Reading mutations in an antibody against a But2 domain protein

A tyrosine in one of the target's loops, with three of the antibody's aromatic side chains gathered around it, is the landmark of this site. The target is a ubiquitin 3 binding protein But2 C-terminal domain-containing protein from Sordariales, and the binder is an antibody Fv. All structures and binding changes here are computed, with nothing measured at the bench.

Target sequence: MHLNTIPTLLLAALTTAPLTTAIPLNTRQPSSSNPTCTHIQPTPSPPRLDLINRPDLSTITTQTLTFNLPSSSSTGPCTLRAHFPPHWEVYDSRVEAGGAPLVVNVFDVDGSGSGGSGGSGALVGSVQFADADADANAAAERDRIVTVGSLACRESMSFRFELASDSIGEVGFVQGYDAGLGVEGGLEVVFGESC

Starting antibody: VH: EVQLVESGGGLVQPGGSLKLSCAASGFTFSDYGMNWVRQAPGKGLEWVARIYDKSYNYDTYYADSVKDRFTISRDDSKNTAYLQMNNLKTEDTAVYYCARKSFGFWGGLDYWGQGTLVTVSS VL: QTVVTQEPSLTVSPGGTVTLTCGSSTGASSGRGIVNWVQQKPGQAPRGLIGSTDDRLSGTPARFSGSLLGGKAALTLSGVQPEDEAEYYCLLPYGRIRVFGGGTKLTVL

This is the structural model for those sequences.
């Protein structure tokens, strides 16, 4: 089991000039710690990501998630990633059988190009959501980030997820909110200077 | 047309053993996981065990209340799932249902049998 | 300590709308966003109702819908019929095992 304890930092640096009274605590913290990373959930948020590639059972699924940015003022790149807080389970059928994690291809639906089984779309990235260690996927004690890719921010961004054609099996995880853990997790788009 | 028929229930003394069967028809049995669920008289449902199909390595899982005493198994050539129950206790008295897991790891319990009664008493 | 909590009983008038909830009282488990619902009418074997939170299983009327609501799994019945009088169980994953809630007895009056 491999554990990573790297926390996500959202705190802007605090200025400590000699005249720190010229930077009153209230003024230096009008929005406290200036969270500079914005996290966007898909809208609507599905209850899970669940991708199946079982041509032997005539079952091959894709899933499209749409992210609506609240403002067009973002100038930074938008990063599509999965955030798995501690104890967020990720299922991967090949890892459960002792194999390497399944590969997921992710396409920008509005991009130019030939996509996988879902047709058009530009490849954003190919990722493995699961760790190779099955125990880590069931009970990891650390946050884990899986970055899919970065692209120009748009007011509406839609991504299609599918297992690679040679990734036979199923991969999935709870999306959005886990009531047992009381936290949000899964796929997100982030933007800002400290992401 | 999907049918599940449980059998093998009966009266047994504490410490005894029984083996339940779940005969399946109307679908390709080898493609689906199977579950056992029990219901004590006047009580709610209690999940007992699950066995996955070949694509999930036939993995088995058990509720803590039955772990080490019960064994779920299947024979795909006979379209049958089994529950071997050993060291039975009075609290194991229940109607035992088999239920098919729908496609996917998180699939629901879509089809159920009529159940078979197991009574554990002296 | 996995305890899955449901309302013990609810009453609704025919044609009304009712929402049943399902959640853990301990908060020690993940996967509650993946829920199954099972219906059991008096004297009958259970039947599958909802899979994977919102997927109506075969034979489930459209008046039944599954969702997540306020951090809990929810089953909403809209336009309730007298034959919907039954006990309703949720089933939550907890790792690789499954845990039924205590059940909600729905009375249609």
């Amino acid at each position: 089991m491999h554990l990573n304890t790297i926390p996500t930092l959202l705190l802007a640096a605090l200025t400590t000039a000699p005249l720190t009274t010229a930077i009153p605590l209230n003024t230096r913290q009008p929005s406290s710690s200036n969270p500079t990373c914005t996290h966007i959930q898909p809208t609507p948020s599905p209850p899970r990501l669940d991708l199946i590639n079982r041509p032997d059972l005539s079952t091959i699924t894709t899933q499209t998630l749409t992210f609506n940015l609240p403002s067009s003022s973002s100038t930074g790149p938008c990063t599509l990633r999965a955030h798995f807080p501690p104890h967020w389970e990720v299922y991967d059928s090949r890892v459960e059988a002792g194999g390497a994690p399944l590969v997921v291809n992710v396409f920008d639906v509005d991009g130019s190009g030939s996509g996988g089984s879902g047709g058009s779309g530009a490849l954003v990235g190919s990722v493995q959501f699961a760790d190779a260690d099955a125990d880590a996927n069931a009970a990891a004690e650390r946050d884990r980030i899986v970055t899919v890719g970065s692209l120009a921010c748009r007011e509406s961004m839609s991504f299609r997820f599918e297992l690679a054609s040679d990734s036979i099996g199923e991969v999935g995880f709870v999306q959005g909110y886990d009531a047992g853990l009381g936290v949000e997790g899964g796929l997100e788009v982030v933007f800002g200077e400290s992401c | 047309e999907v049918q599940l028929v449980e059998s093998g229930g009966g009266l047994v003394q504490p410490g005894g053993s029984l083996k339940l069967s779940c005969a399946a028809s109307g679908f390709t049995f080898s493609d689906y996981g199977m579950n056992w669920v029990r219901q004590a008289p006047g009580k709610g449902l209690e999940w007992v065990a699950r066995i996955y199909d070949k694509s999930y390595n036939y993995d088995t899982y058990y509720a803590d209340s039955v772990k080490d005493r019960f064994t779920i198994s299947r024979d795909d050539s006979k379209n049958t799932a089994y529950l071997q129950m050993n060291n039975l206790k009075t609290e194991d008295t229940a109607v035992y249902y088999c239920a098919r897991k729908s496609f996917g790891f998180w699939g629901g319990l879509d089809y159920w049998g009529q159940g078979t009664l197991v009574t554990v008493s002296s | 300590q996995t305890v899955v909590t449901q309302e013990p009983s609810l009453t609704v008038s025919p044609g009304g709308t009712v929402t049943l909830t399902c959640g853990s009282s301990t908060g020690a488990s993940s996967g509650r966003g993946i829920v199954n619902w099972v219906q059991q009418k008096p004297g009958q074997a259970p039947r599958g109702l909802i899979g994977s939170t919102d997927d109506r299983l075969s034979g489930t009327p459209a008046r039944f819908s599954g969702s997540l609501l306020g951090g809990k799994a929810a089953l909403t019945l809209s336009g309730v019929q007298p034959e919907d009088e039954a006990e309703y169980y949720c089933l939550l994953p907890y790792g690789r095992i499954r845990v039924f809630g205590g059940g909600t007895k729905l009375t249609v009056l």

Numbering runs sequentially along each chain. At the start, heavy-chain Y56, F105 and W106 surround that tyrosine, target Y91, while the light chain reaches target P47, R48, E96, V174, D178 and L181. Each mutant is built from and compared with the reference, the best design so far.

What does light-chain I34Y do in CDR-L1?

Prediction: A large loss of modelled affinity. The isoleucine rests against target R48 and V174, and with tyrosine the antibody has no reliable placement. The longer, rigid side chain probably fits poorly against these two strand residues.

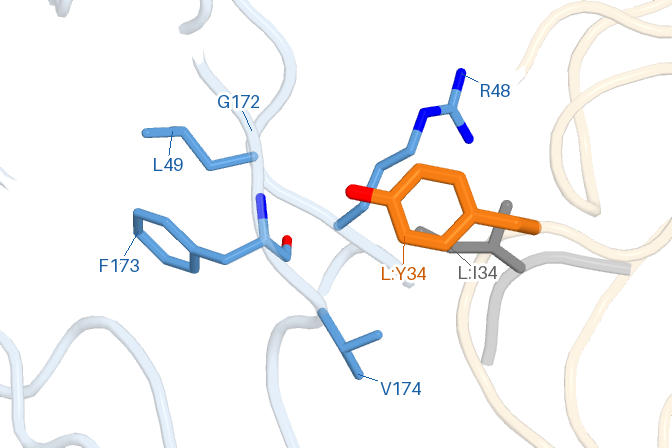
Light-chain I34Y beside target R48 and V174, with the old side chain gray, the new one orange and target residues blue. In every panel, a dashed line is a polar contact in that particular model; the discussion ignores those that don't recur across predictions.

What if heavy-chain S55K/F103D is combined with light-chain S30R/I34Y?

Prediction: The mutant is expected to be a far weaker binder. In the reference, heavy-chain S55 hydrogen-bonds to target R54, heavy-chain F103 lies against target L57, and light-chain S30 touches target L181. All three become charged, and no convincing complex forms. Since I34Y alone gives a large predicted loss, the other mutations cannot be judged.

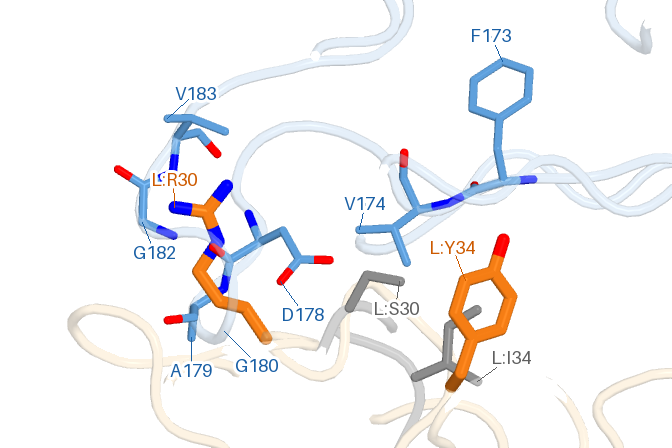
Light-chain S30R/I34Y overlaid on the reference pose, near target V174, D178 and G180.

How does heavy-chain S55G/F103L fare together with light-chain G31R/G95R?

Prediction: It is expected to be a stronger binder and becomes the reference. In a different pose, light-chain R31 in CDR-L1 replaces a backbone hydrogen bond to target D178 with a salt bridge and touches target G180. Light-chain R95 in CDR-L3 pairs with target E89, which the glycine only grazed. Heavy-chain L103 meets target T59 instead of L57, and heavy-chain G55 gives up the hydrogen bond to target R54. The new charge pairs plausibly help, but no mutation is tested separately.

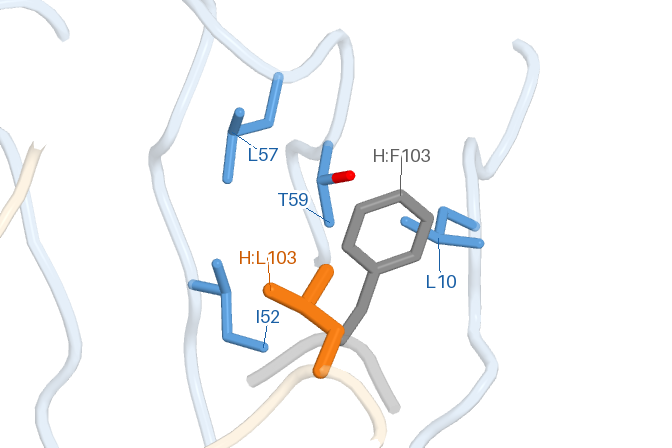
Heavy-chain F103L with target I52, L57 and T59.

What follows from light-chain R32S in CDR-L1?

Prediction: Computed affinity falls steeply. The arginine lies along target V174, G176 and D178 and hydrogen-bonds to the backbone of target Q175. Serine is probably too short to span this stretch, and the mutant's position is uncertain.

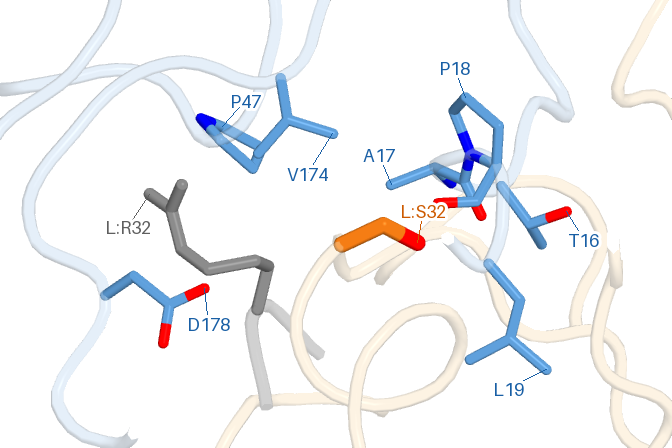
Light-chain R32S overlaid on the reference pose, near target P47, V174 and D178.

How does light-chain S52Y in CDR-L2 affect binding?

Prediction: The mutant is predicted to bind much more weakly. The serine hydrogen-bonds to target R48, whereas the tyrosine version cannot be placed with confidence. Both have a hydroxyl, but tyrosine holds it much farther out, which may spoil the bond and crowd the surface.

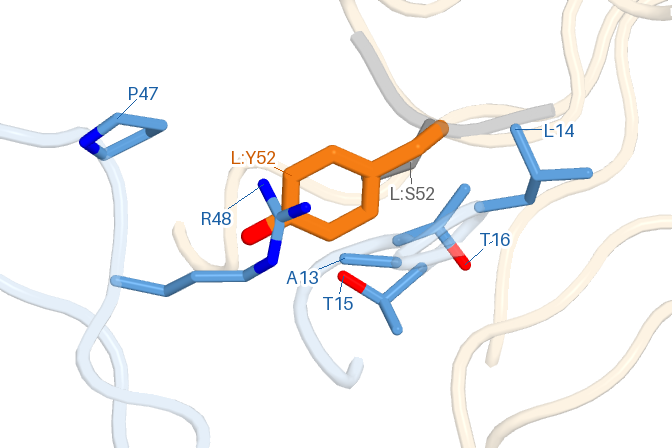
Light-chain S52Y overlaid on the reference pose, near target P47 and R48.

What is the effect of heavy-chain W106V in CDR-H3?

Prediction: A large predicted loss. Tryptophan covers target strand residues R48, D50, G172 and F173. Valine keeps no lasting contact and the antibody shifts, suggesting that this patch needs a broad side chain.

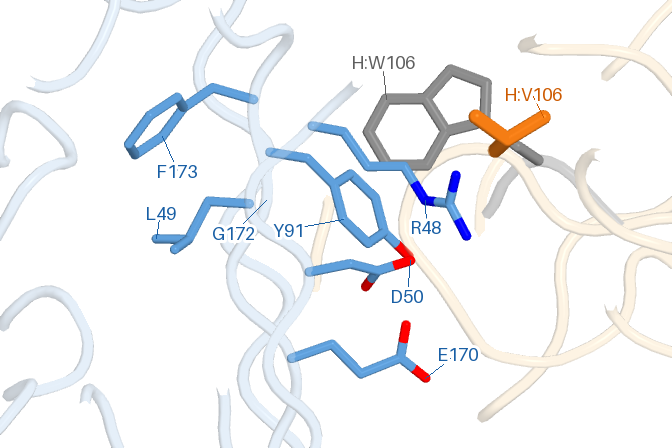
Heavy-chain W106V with target R48, D50, G172 and F173.

What happens with light-chain S30A in CDR-L1?

Prediction: Modelled affinity rises, and this mutant becomes the reference. Neither the serine, in the current pose, nor the alanine holds a contact with the target. The antibody shifts, however, and light-chain A28 comes against target V174. Removing the hydroxyl may act indirectly, by changing how the loop sits.

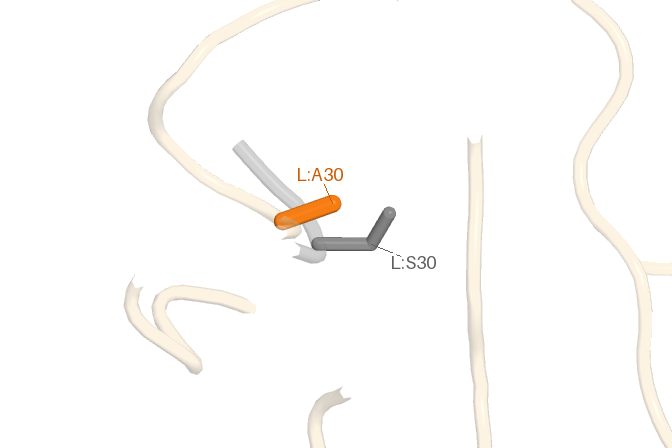
Light-chain S30A, with no target residue near enough to draw.

How does heavy-chain Y56N in CDR-H2 compare?

Prediction: It is expected to be a much weaker binder. Tyrosine contacts target R54, S93, R94, V95 and G169, while asparagine only brushes R54 and S93. As the pose moves, light-chain R95 loses its salt bridge to target E89, and light-chain R96 its hydrogen bond to target S93. Asparagine seems to lack the reach needed here.

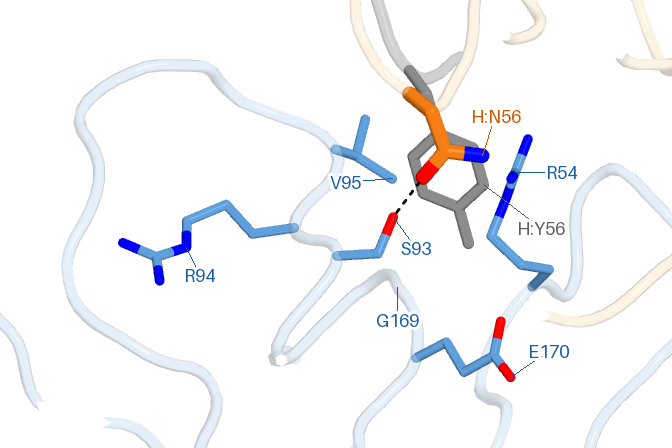
Heavy-chain Y56N with target R54, S93, R94, V95 and G169.

What does light-chain R31T do?

Prediction: Computed affinity drops sharply. The arginine pairs with target D178 and leans on G180, and the threonine mutant finds no dependable pose. A short, neutral side chain cannot make that salt bridge, on which the current arrangement appears to rely.

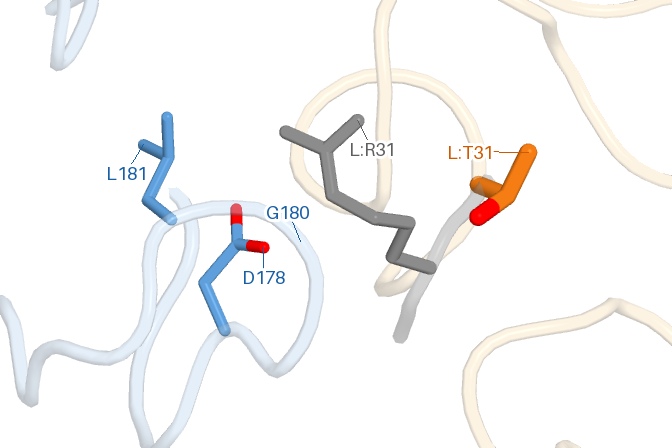
Light-chain R31T overlaid on the reference pose, near target D178, G180 and L181.

What about light-chain I34A?

Prediction: The predicted loss is large. The isoleucine now sits against target P47 and R48, and with alanine the complex is poorly defined. Taken with I34Y, this suggests a space suited to a medium-sized hydrophobic side chain.

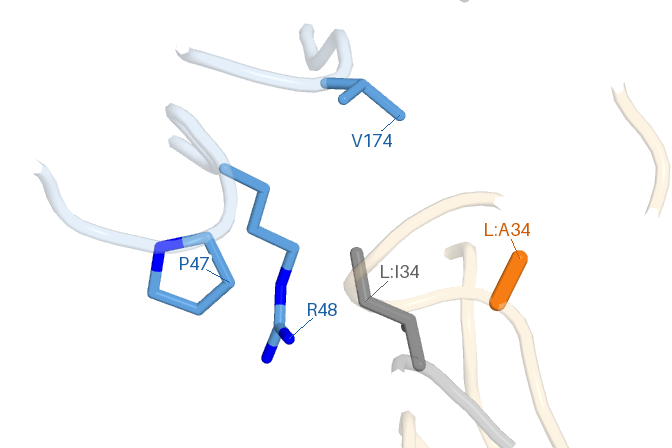
Light-chain I34A with target P47, R48 and V174.

How does light-chain R32S behave now that the reference carries light-chain A30?

Prediction: It is again predicted to bind far more weakly. Here the arginine hydrogen-bonds to the backbones of target P46 and Q175 and rests on V174. Serine presumably cannot bridge these loops, and no trustworthy placement emerges.

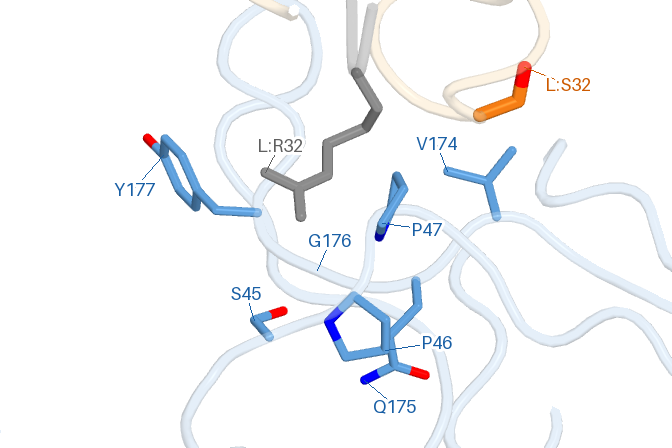
Light-chain R32S overlaid on the reference pose, near target P46, V174 and Q175.

What comes of heavy-chain G55R/Y56F with light-chain R31L/R96Q?

Prediction: A large fall in expected affinity. The mutant has no well-defined pose. On the light chain, it removes the charge that pairs R31 with target D178 and replaces R96, which hydrogen-bonds to target S93 and the backbone of D92. On the heavy chain, it strips the hydroxyl from Y56 and adds a positive charge near target R54 and R94. The R31T result makes R31L a suspect, but any of the four could contribute.

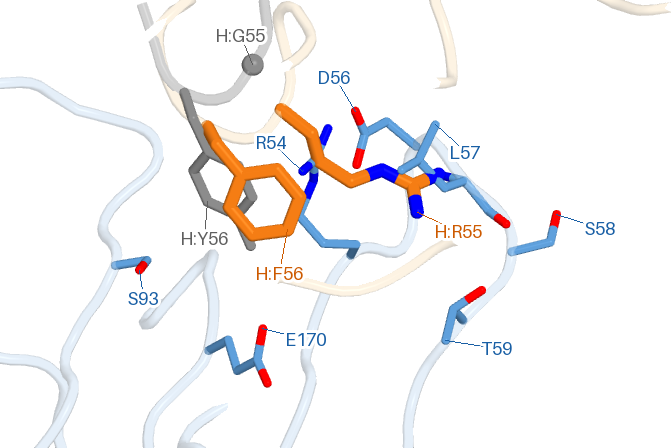
Heavy-chain G55R/Y56F overlaid on the reference pose, near target R54, D56 and S93.

What does heavy-chain Y52E change in CDR-H2?

Prediction: The mutant is expected to be a far weaker binder. Neither residue keeps a contact with the target, so direct contacts do not explain the result. The pose is different, perhaps because the tyrosine helps shape the antibody's own loops.

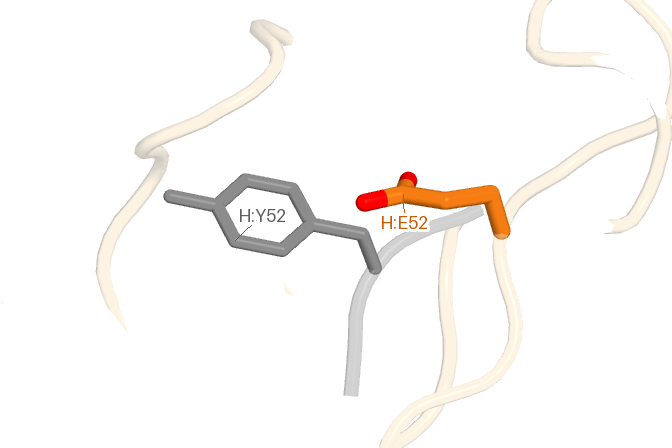
Heavy-chain Y52E, with no target residue near enough to draw.

What does heavy-chain S102L change in CDR-H3?

Prediction: It is predicted to bind more tightly and becomes the reference. Neither serine nor leucine steadily touches the target, but the pose shifts and neighboring heavy-chain L103 gains hydrophobic contact with target I52 and L57. This may outweigh the apparent costs. Heavy-chain D53 approaches the like-charged target D56, heavy-chain Y56 leaves target R94, light-chain A28 leaves target V174, and light-chain R32 loses its bond to target P46.

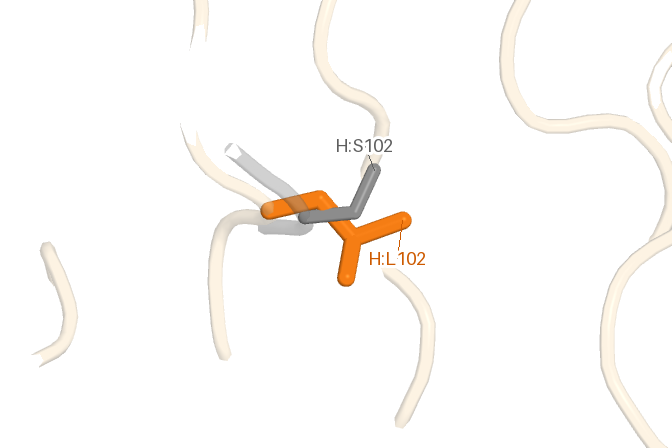
Heavy-chain S102L, with no target residue near enough to draw.

How does heavy-chain Y56R fare?

Prediction: Modelled affinity is about the same, and the reference keeps its tyrosine. The ring lies against target R54, S93 and G169, whereas arginine retains S93 and hydrogen-bonds to target Y91. Set beside Y56N, this suggests that reach matters more here than aromaticity.

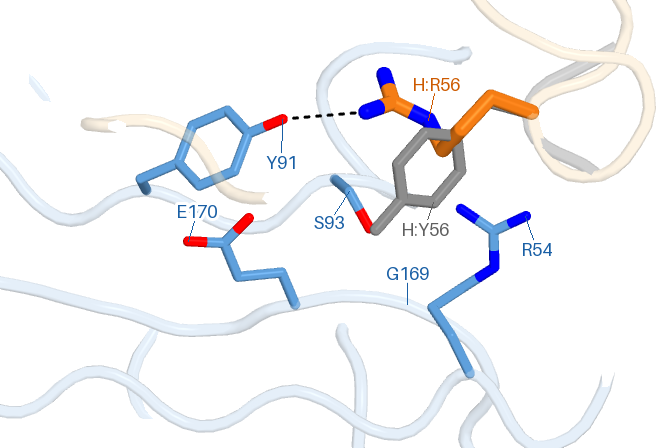
Heavy-chain Y56R with target R54, Y91, S93 and G169.

The best design overall carries heavy-chain S55G/S102L/F103L and light-chain S30A/G31R/G95R. It is expected to be a much stronger binder than the start, and its interface is modelled with confidence.

Final antibody: VH: EVQLVESGGGLVQPGGSLKLSCAASGFTFSDYGMNWVRQAPGKGLEWVARIYDKGYNYDTYYADSVKDRFTISRDDSKNTAYLQMNNLKTEDTAVYYCARKLLGFWGGLDYWGQGTLVTVSS VL: QTVVTQEPSLTVSPGGTVTLTCGSSTGASARRGIVNWVQQKPGQAPRGLIGSTDDRLSGTPARFSGSLLGGKAALTLSGVQPEDEAEYYCLLPYRRIRVFGGGTKLTVL

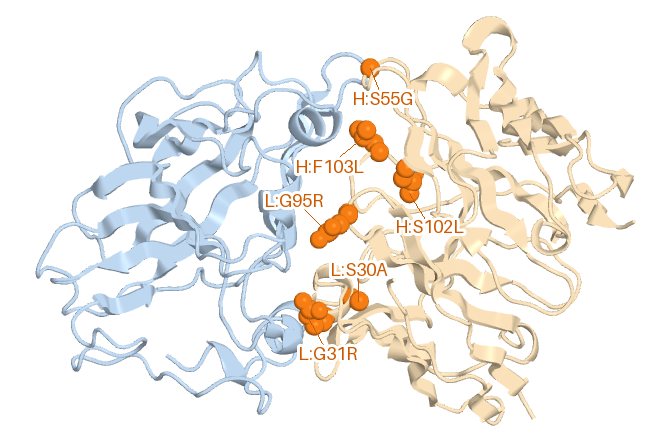
The whole final complex, with the target pale blue, the binder pale orange and side chains that differ from the start as orange spheres.

Against this target, the predictions favor close packing on the strands. That means a broad aromatic at heavy-chain 106 over target R48, D50, G172 and F173, a medium hydrophobic residue at light-chain 34, and a small hydrogen-bonding one at light-chain 52, both beside target R48. Heavy-chain 56 suits a long side chain, tyrosine or arginine, that reaches target S93. Heavy-chain L103 covers target I52, L57 and T59, and heavy-chain F105 meets target Y91, though neither is tested alone.

Along the target's loops, the predictions favor arginines: light-chain R31 for target D178 and light-chain R32 for the backbone of target Q175. Light-chain R95 ends up against target A138 and light-chain R96 pairs with target E96, but their separate worth is unknown. Away from direct contact, light-chain A30, heavy-chain L102 and heavy-chain Y52 are preferred, possibly for their effect on loop shape. The changes to avoid are tyrosine at light-chain 34 or 52, glutamate at heavy-chain 52, and short replacements at light-chain 31, 32 and 34 or heavy-chain 56 and 106.